User: The target is a DUF1320 family protein from a Deltaproteobacteria bacterium: MPQYATIDDLAQLGLKKLATAGITDLDLNAALVAASETADSYMRSQFRLPLVSWGADLRRHVAMLAAWDILGAQRGFNPDSPANDIWLQRYEQAMSWFKDVSRGLVSPNVVDSTPTKRDGAPRVSTSVKRGW

The starting design is an 89-residue minibinder: SSEEERNKERFMEVMASFFRFMQRKAGKYSPEIMRRLEELLRKYGDSSEDEMESAFREFVKKYNFSDEDIENMVKYMRFLYRRFLRKSQ

Computed backbone of the complex, before any changes:
């Protein structure tokens, strides 16, 4: 299970530690894993998974997805809090970014598992055109 | 309208993200449960907030979430319903 972002990435977004609100570090990591799985669902159309490495852009956008889920799970979630719209907007910005990645409109700073050298076996033709 | 259908999709996406996390938090992730959630939310996508809440509570009770988690999930669902599904008036 990949986890592209860390608890520190959440803290950099300004998400306070929520231990007293019923959220443990295990829960924070679970949200980051779930958000990373969402990221993979968009990235697999452009990249061979698993990723070998990834940069701050992927970490930040995964953390933005996770942060809203975490806030929704905290004990005493307040549906009237004015902060909700800010965090939901960040979530939607991250989703838009992942959709743009899936469409090839954004190139994230990642290295995928595409071999950099041939494995020693010849490859057959490079592609089969669709619809011909 | 086309905006209403886009807002239903946004609602569905955020709910799916949240419920996936809640299942992992409980140690019980299941793709089948995620599919059943999608079916429920589509079925009630034009329903009132109270009708969707009742259906959602009935759904999550099947999966052994704590009462505290159920109440948080319901509050979260109501926030999203009001944000995406309630008509602007």
């Amino acid at each position: 299970m990949p986890q592209y972002a860390t608890i520190d990435d959440l803290a950099q977004l300004g998400l306070k530690k929520l231990a007293t609100a019923g959220i443990t570090d295990l829960d924070l990591n679970a949200a980051l894993v779930a958000a990373s799985e969402t990221a993979d669902s968009y990235m697999r159309s452009q990249f061979r998974l698993p990723l070998v490495s990834w940069g701050a852009d992927l970490r930040r956008h995964v953390a933005m997805l996770a942060a809203w889920d975490i806030l929704g799970a905290q004990r005493g979630f307040n549906p009237d809090s004015p902060a909700n719209d800010i965090w939901l907007q960040r979530y939607e910005q991250a989703m838009s970014w992942f959709k743009d990645v899936s469409r090839g409109l954004v190139s994230p700073n990642v290295v995928d598992s595409t071999p950099t050298k041939r494995d020693g076996a010849p490859r057959v033709s490079t592609s089969v055109k669709r619809g011909w | 309208s086309s905006e209403e259908e886009r807002n239903k999709e946004r609602f569905m996406e955020v709910m799916a993200s949240f419920f996936r996390f809640m299942q992992r938090k409980a140690g019980k992730y299941s793709p089948e449960i995620m599919r059943r959630l999608e079916e429920l939310l589509r079925k009630y996508g034009d329903s009132s907030e109270d009708e969707m809440e009742s259906a959602f509570r009935e759904f999550v009770k099947k999966y052994n979430f704590s009462d505290e988690d159920i109440e948080n999930m319901v509050k979260y669902m109501r926030f999203l319903y009001r944000r995406f599904l309630r008509k602007s008036q």

Where do they meet?

Advisor: Binder helix 1 lies across target helices bearing Ala30, Ala34, Asp69 and Tyr91, while helix 4 meets target Trp68 and the loop around Phe77. All structures and outcomes here are computed predictions, untested by experiment. Each trial mutates the incumbent, the best binder so far.

User: What happens with p.Glu13Val, p.Ser17Asp and p.Phe21Ile?

Advisor: Predicted affinity falls sharply, so the starting design stays. Val13 gives up the salt bridge to target Lys99, and Ile21 misses target Ala30 and Ala73. Asp17 hydrogen-bonds to target Thr38 and Tyr91 but brings a negative charge near Asp69. Any of these mutations could contribute.

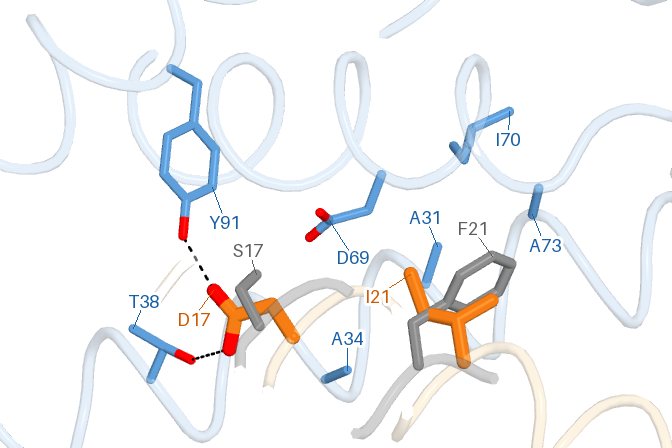
Mutations p.Phe21Ile and p.Ser17Asp near target Asp69 and Tyr91, with old side chains gray, new ones orange and target residues blue. Dashes in these pictures mark polar contacts in a single prediction; some don't hold up in repeat predictions, and the text doesn't count them.

User: And p.Glu13Asp, p.Val14Leu and p.Asn72Gly?

Advisor: This set outperforms the start in silico and becomes the incumbent. Asp13 keeps the bridge to target Lys99, which binder Glu9 now joins, and adds a backbone hydrogen bond with target Tyr91. Leu14 touches target Leu88 and Tyr91 as valine does, while Gly72 sheds only glancing contacts. No single mutation can be credited.

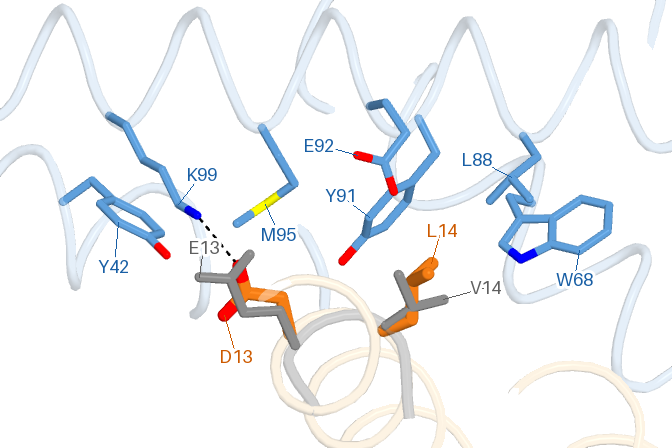
Mutations p.Glu13Asp and p.Val14Leu beside target Leu88, Tyr91 and Lys99.

User: What about p.Arg24Val alone?

Advisor: Predicted affinity rises, and the mutation is kept. Arginine's salt bridge to target Glu37 disappears, but valine sits against Ala30, Val33 and Ala34, and binder Tyr29 settles onto target Met1 and Glu37. A compact nonpolar side chain plausibly suits this hydrophobic patch.

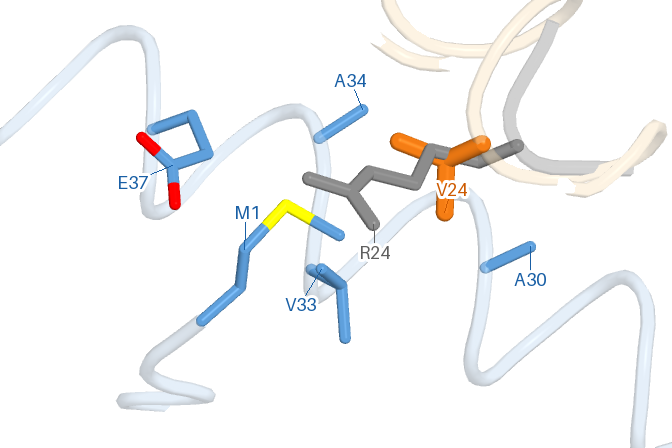
Mutation p.Arg24Val with target Ala30, Val33, Ala34 and Glu37.

User: How do p.Leu14Asn, p.Tyr76Phe and p.Arg83Lys fare?

Advisor: They bring a predicted gain, and all carry forward. Asn14 trades contact with target Leu88 for hydrogen bonds to Trp68 and Glu92, plus a backbone bond with Tyr91. Phe76 loses tyrosine's hydrogen bond to target Trp68 but retains its packing, and Lys83 preserves the bridge to target Asp85. The new polar bonds may help, though this trial does not isolate them.

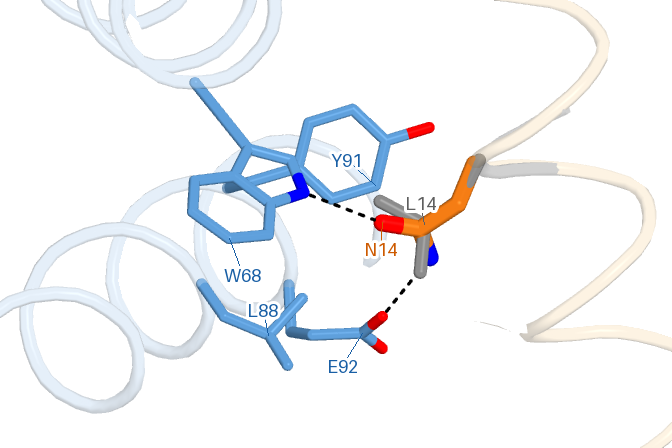
Mutation p.Leu14Asn among target Trp68, Tyr91 and Glu92.

User: What do p.Glu9Arg, p.Arg20Leu and p.Val24Tyr do?

Advisor: Predicted affinity is about level, so the incumbent stays. Arg9 loses the bridge to target Lys99, and Leu20 the hydrogen bond to target Thr38. Tyr24 keeps valine's contacts, reaches target Met1 and hydrogen-bonds to Glu37, perhaps offsetting those losses.

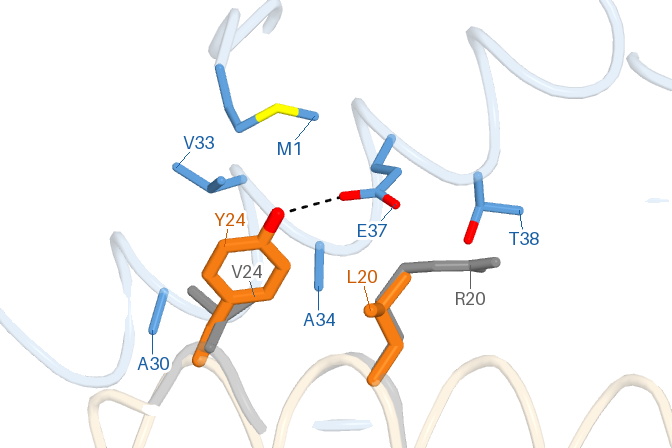
Mutations p.Val24Tyr and p.Arg20Leu near target Ala34, Glu37 and Thr38.

User: And p.Asn14Met, p.Met22Asn and p.Glu38Asp?

Advisor: The variant roughly ties in silico and is not adopted. Met14 replaces asparagine's hydrogen bonds with packing against target Trp68, Leu88, Tyr91 and Glu92, suggesting that this spot accepts either chemistry. Binder Asn22 and Asp38 make no lasting contact with the target.

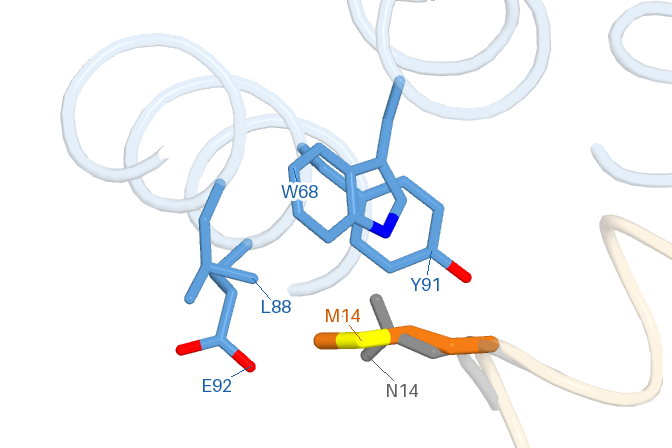
Mutation p.Asn14Met among target Trp68, Leu88, Tyr91 and Glu92.

User: What about reversing a charge with p.Lys83Glu?

Advisor: It is comparable by the score, and Lys83 stays. The salt bridge to target Asp85 becomes a pairing of like charges, while contact with target Leu88 persists. That bridge apparently contributes little.

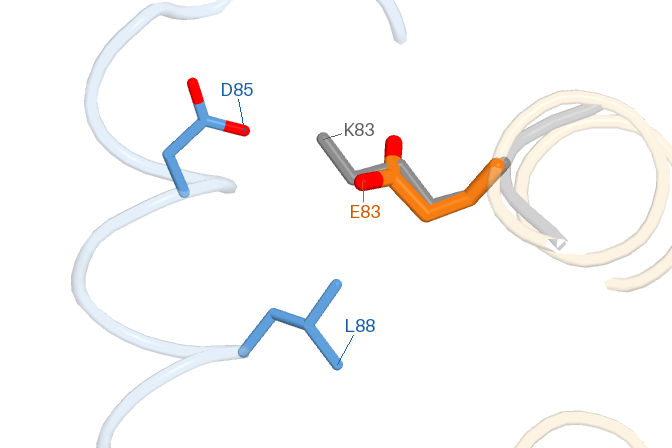
Mutation p.Lys83Glu beside target Asp85 and Leu88.

User: How does p.Phe76Val fare?

Advisor: It causes a large predicted loss and is dropped. Valine still touches target Gly72 and Phe77 but no longer reaches Trp68, and binder Asn14 and Ser17 lose hydrogen bonds with target Tyr91. This lone mutation shows the position's importance in the model, probably because a broad ring fits well against the target's aromatic residues.

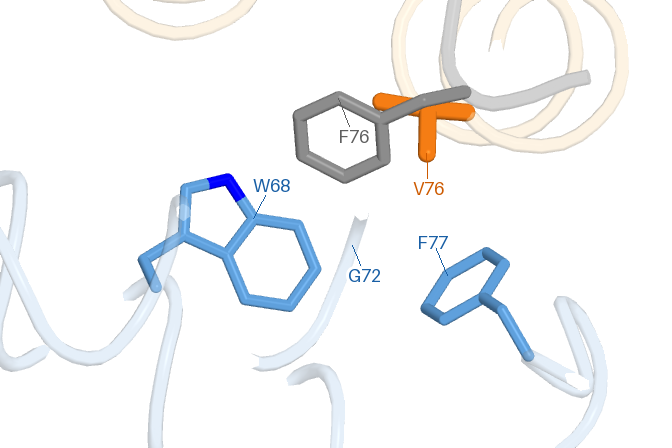
Mutation p.Phe76Val with target Trp68, Gly72 and Phe77.

User: What comes of p.Phe21Trp, p.Tyr29Arg and p.Phe79Tyr?

Advisor: The set is far inferior by the score, so the incumbent holds. Trp21 adds contacts with target Asp27 and Ile70, Arg29 bridges to target Glu37, and Tyr79 keeps phenylalanine's partners. These local contacts do not explain the result, though elsewhere the binder loses its Glu9 bridge to target Lys99 and its Asp13 contact with target Met95.

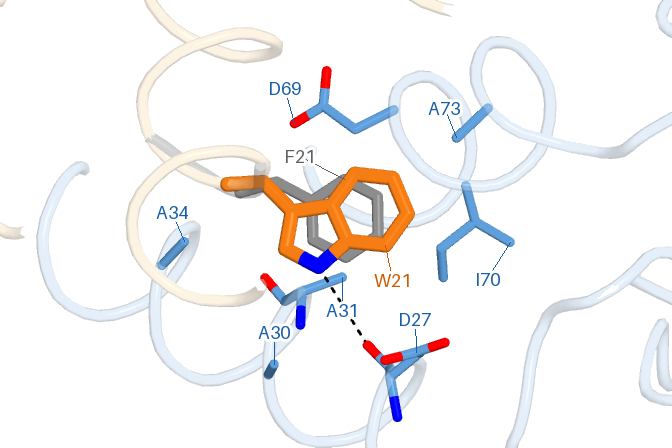
Mutation p.Phe21Trp near target Asp27, Asp69 and Ile70.

User: And p.Phe21Trp with p.Phe18Arg and p.Met22Lys?

Advisor: This combination underperforms in silico and is set aside. Arg18 forms a salt bridge with target Asp69 but gives up phenylalanine's packing there and on Gly72 and Ala73. Trp21 again reaches target Ile70, while Lys22 has no stable partner. The lost packing or tryptophan's bulk may be responsible.

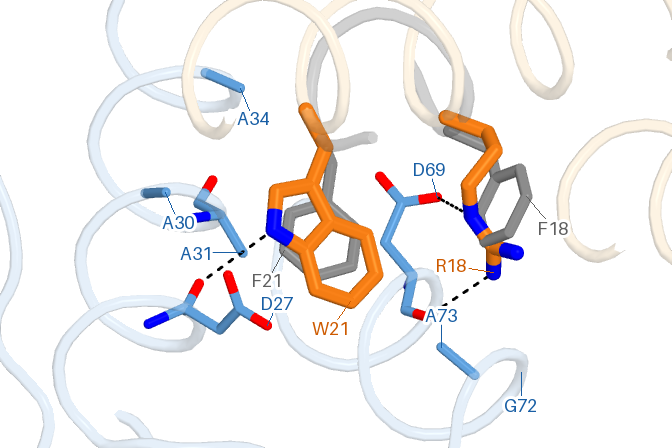
Mutations p.Phe21Trp and p.Phe18Arg by target Asp69, Gly72 and Ala73.

User: What about p.Phe21Tyr, p.Glu68Gly and p.Phe79Met?

Advisor: Predicted affinity hardly moves, and the incumbent remains. Tyr21 keeps the same partners as phenylalanine. Gly68 drops the bridge to target Arg75, and Met79 holds target Trp68, Phe77 and Pro79 but not Asn84. Both lost contacts look dispensable in this combination.

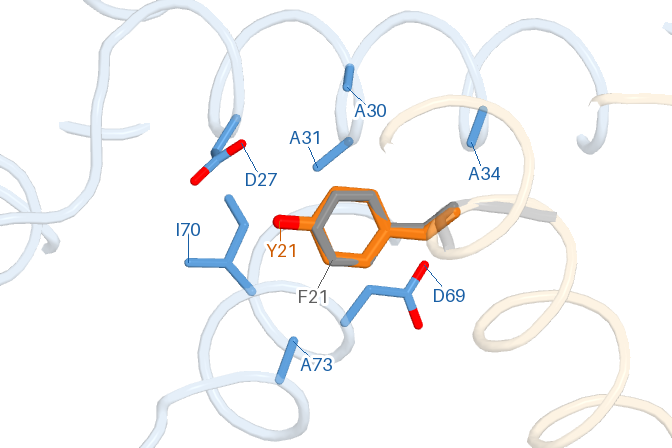
Mutation p.Phe21Tyr among target Ala30, Ala31, Asp69 and Ala73.

User: How do p.Arg10Ile, p.Asn14Thr and p.Phe76Pro compare?

Advisor: They underperform badly in silico and are discarded. Ile10 cannot bridge to target Glu92, Thr14 loses the hydrogen bonds to target Trp68 and Glu92, and Pro76 loses the packing against that tryptophan. Proline may also disturb helix 4, since it lacks a backbone hydrogen-bond donor.

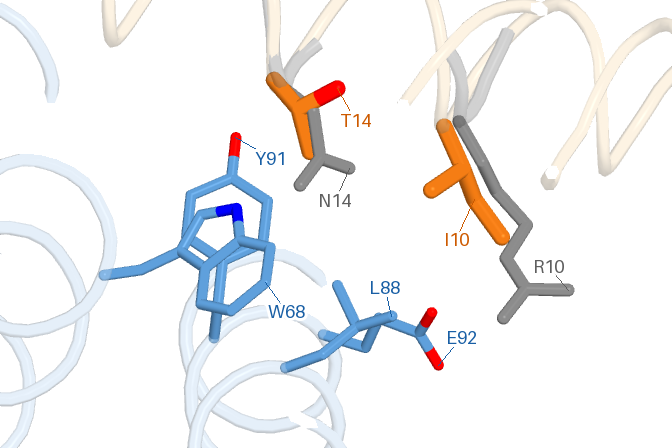
Mutations p.Asn14Thr and p.Arg10Ile near target Trp68, Tyr91 and Glu92.

User: And p.Glu9Trp, p.Arg20Trp and p.Leu80Gln?

Advisor: Predicted affinity falls steeply, so none is kept. Trp9 loses the bridge to target Lys99, and Trp20 retains target Ala34 but not Glu37 or Thr38. Gln80, like leucine, only grazes the target. Similar losses at binder positions 9 and 20 are tolerated alongside p.Val24Tyr, so tryptophan's bulk or the new polarity at position 80 may matter here.

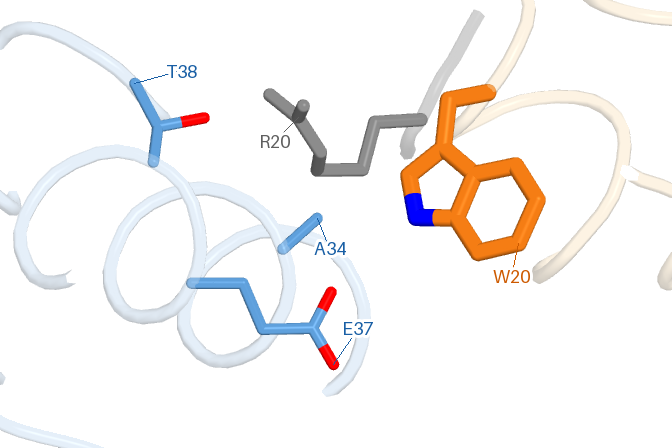
Mutation p.Arg20Trp beside target Ala34, Glu37 and Thr38.

User: What happens with p.Phe21Val, p.Val24Ile and p.Lys75Tyr?

Advisor: A large predicted loss leaves the incumbent in place. Val21 picks up target Ala34 but loses Ala30 and Ala73, and binder Phe18 parts from target Asp69. Ile24 keeps valine's contacts, while Tyr75 lacks lysine's hydrogen bond to the backbone of target Phe77. Removing the ring at position 21 is one plausible cause.

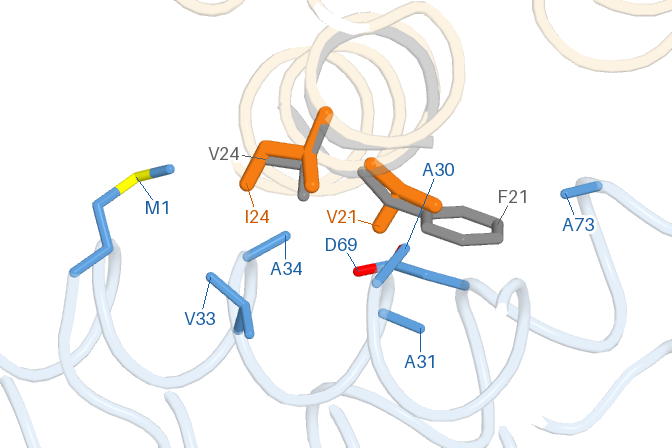
Mutations p.Phe21Val and p.Val24Ile with target Ala30, Ala34 and Asp69.

User: What about p.Arg20Asn, p.Tyr29Phe and p.Phe76Leu?

Advisor: By the score this variant is far inferior, and it is not retained. Asn20 swaps the hydrogen bond to target Thr38 for bonds to Glu37 and the Ala34 backbone, and Phe29 leaves target Met1 and Glu37. Leu76, like valine there, misses target Trp68, which again suggests that the ring matters.

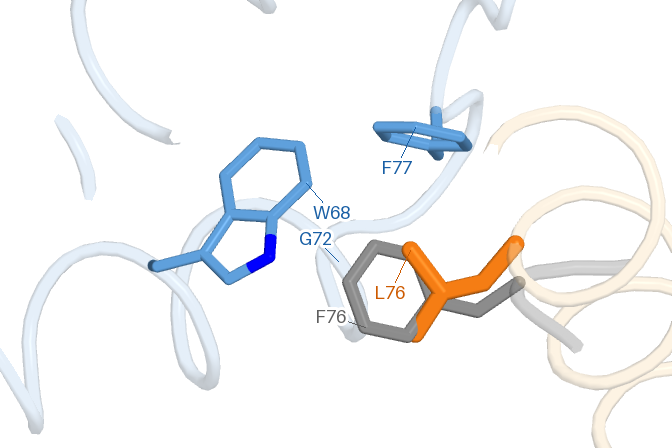
Mutation p.Phe76Leu with target Trp68, Gly72 and Phe77.

User: And p.Ser17Asn, p.Phe21His and p.Phe76Ile?

Advisor: They underperform by a wide margin in silico, so the incumbent stands. Asn17 loses serine's hydrogen bond to target Tyr91, and His21 keeps target Asp69 but none of the surrounding alanines. Ile76 touches the same residues as phenylalanine, including target Trp68, so retaining that contact does not by itself protect a design.

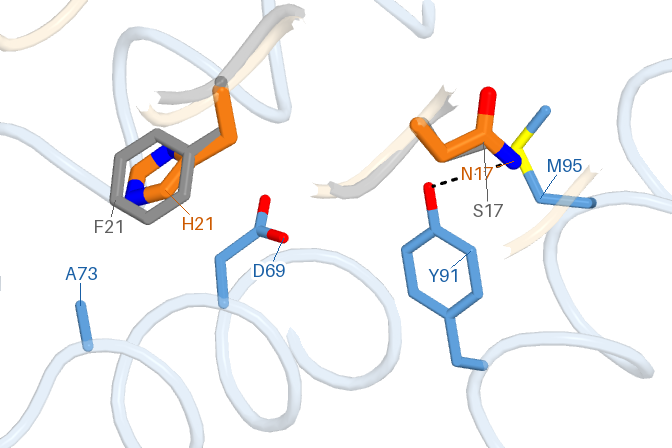
Mutations p.Phe21His and p.Ser17Asn near target Asp69, Ala73 and Tyr91, with the old binder laid onto the new pose.

User: Which design is best overall?

Advisor: The incumbent from the fourth trial, which far outperforms the start in silico and has a confidently predicted interface. Relative to the start, it carries p.Glu13Asp, p.Val14Asn, p.Arg24Val, p.Asn72Gly, p.Tyr76Phe and p.Arg83Lys.

Its sequence is: SSEEERNKERFMDNMASFFRFMQVKAGKYSPEIMRRLEELLRKYGDSSEDEMESAFREFVKKYNFSDEDIEGMVKFMRFLYRKFLRKSQ

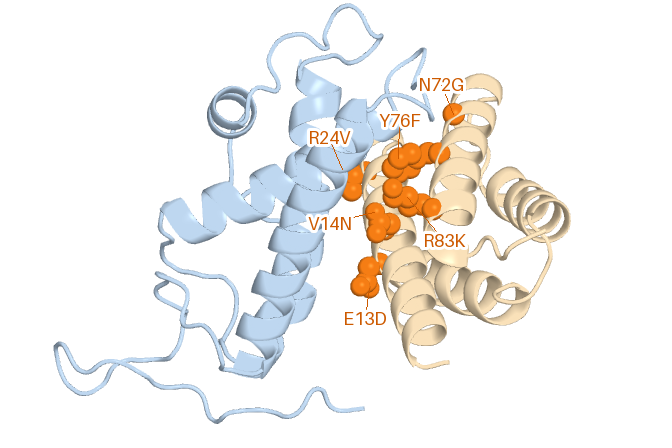
The whole final complex, with the target pale blue, the binder pale orange and side chains that differ from the start as orange spheres.

User: What does this target want from a binder?

Advisor: The predictions favor an aromatic ring at binder position 76, against target Trp68, Gly72 and Phe77, and valine over arginine at 24, against target Ala30, Val33 and Ala34. Single mutations support both.

Combined mutations point, less certainly, to phenylalanine or tyrosine at binder position 21 and phenylalanine at 18, covering the target surface around Asp69 and Ala73. They also favor acidic residues at 9 and 13 facing target Lys99, asparagine or methionine at 14, and serine at 17 beside target Tyr91. The salt bridges from binder positions 68 and 83 appear optional.

Above all, the predictions argue against nonaromatic residues at 76. Isoleucine, valine, histidine and tryptophan at 21, and an acid at 17 near target Asp69, also look worth avoiding, although each appears only alongside other mutations.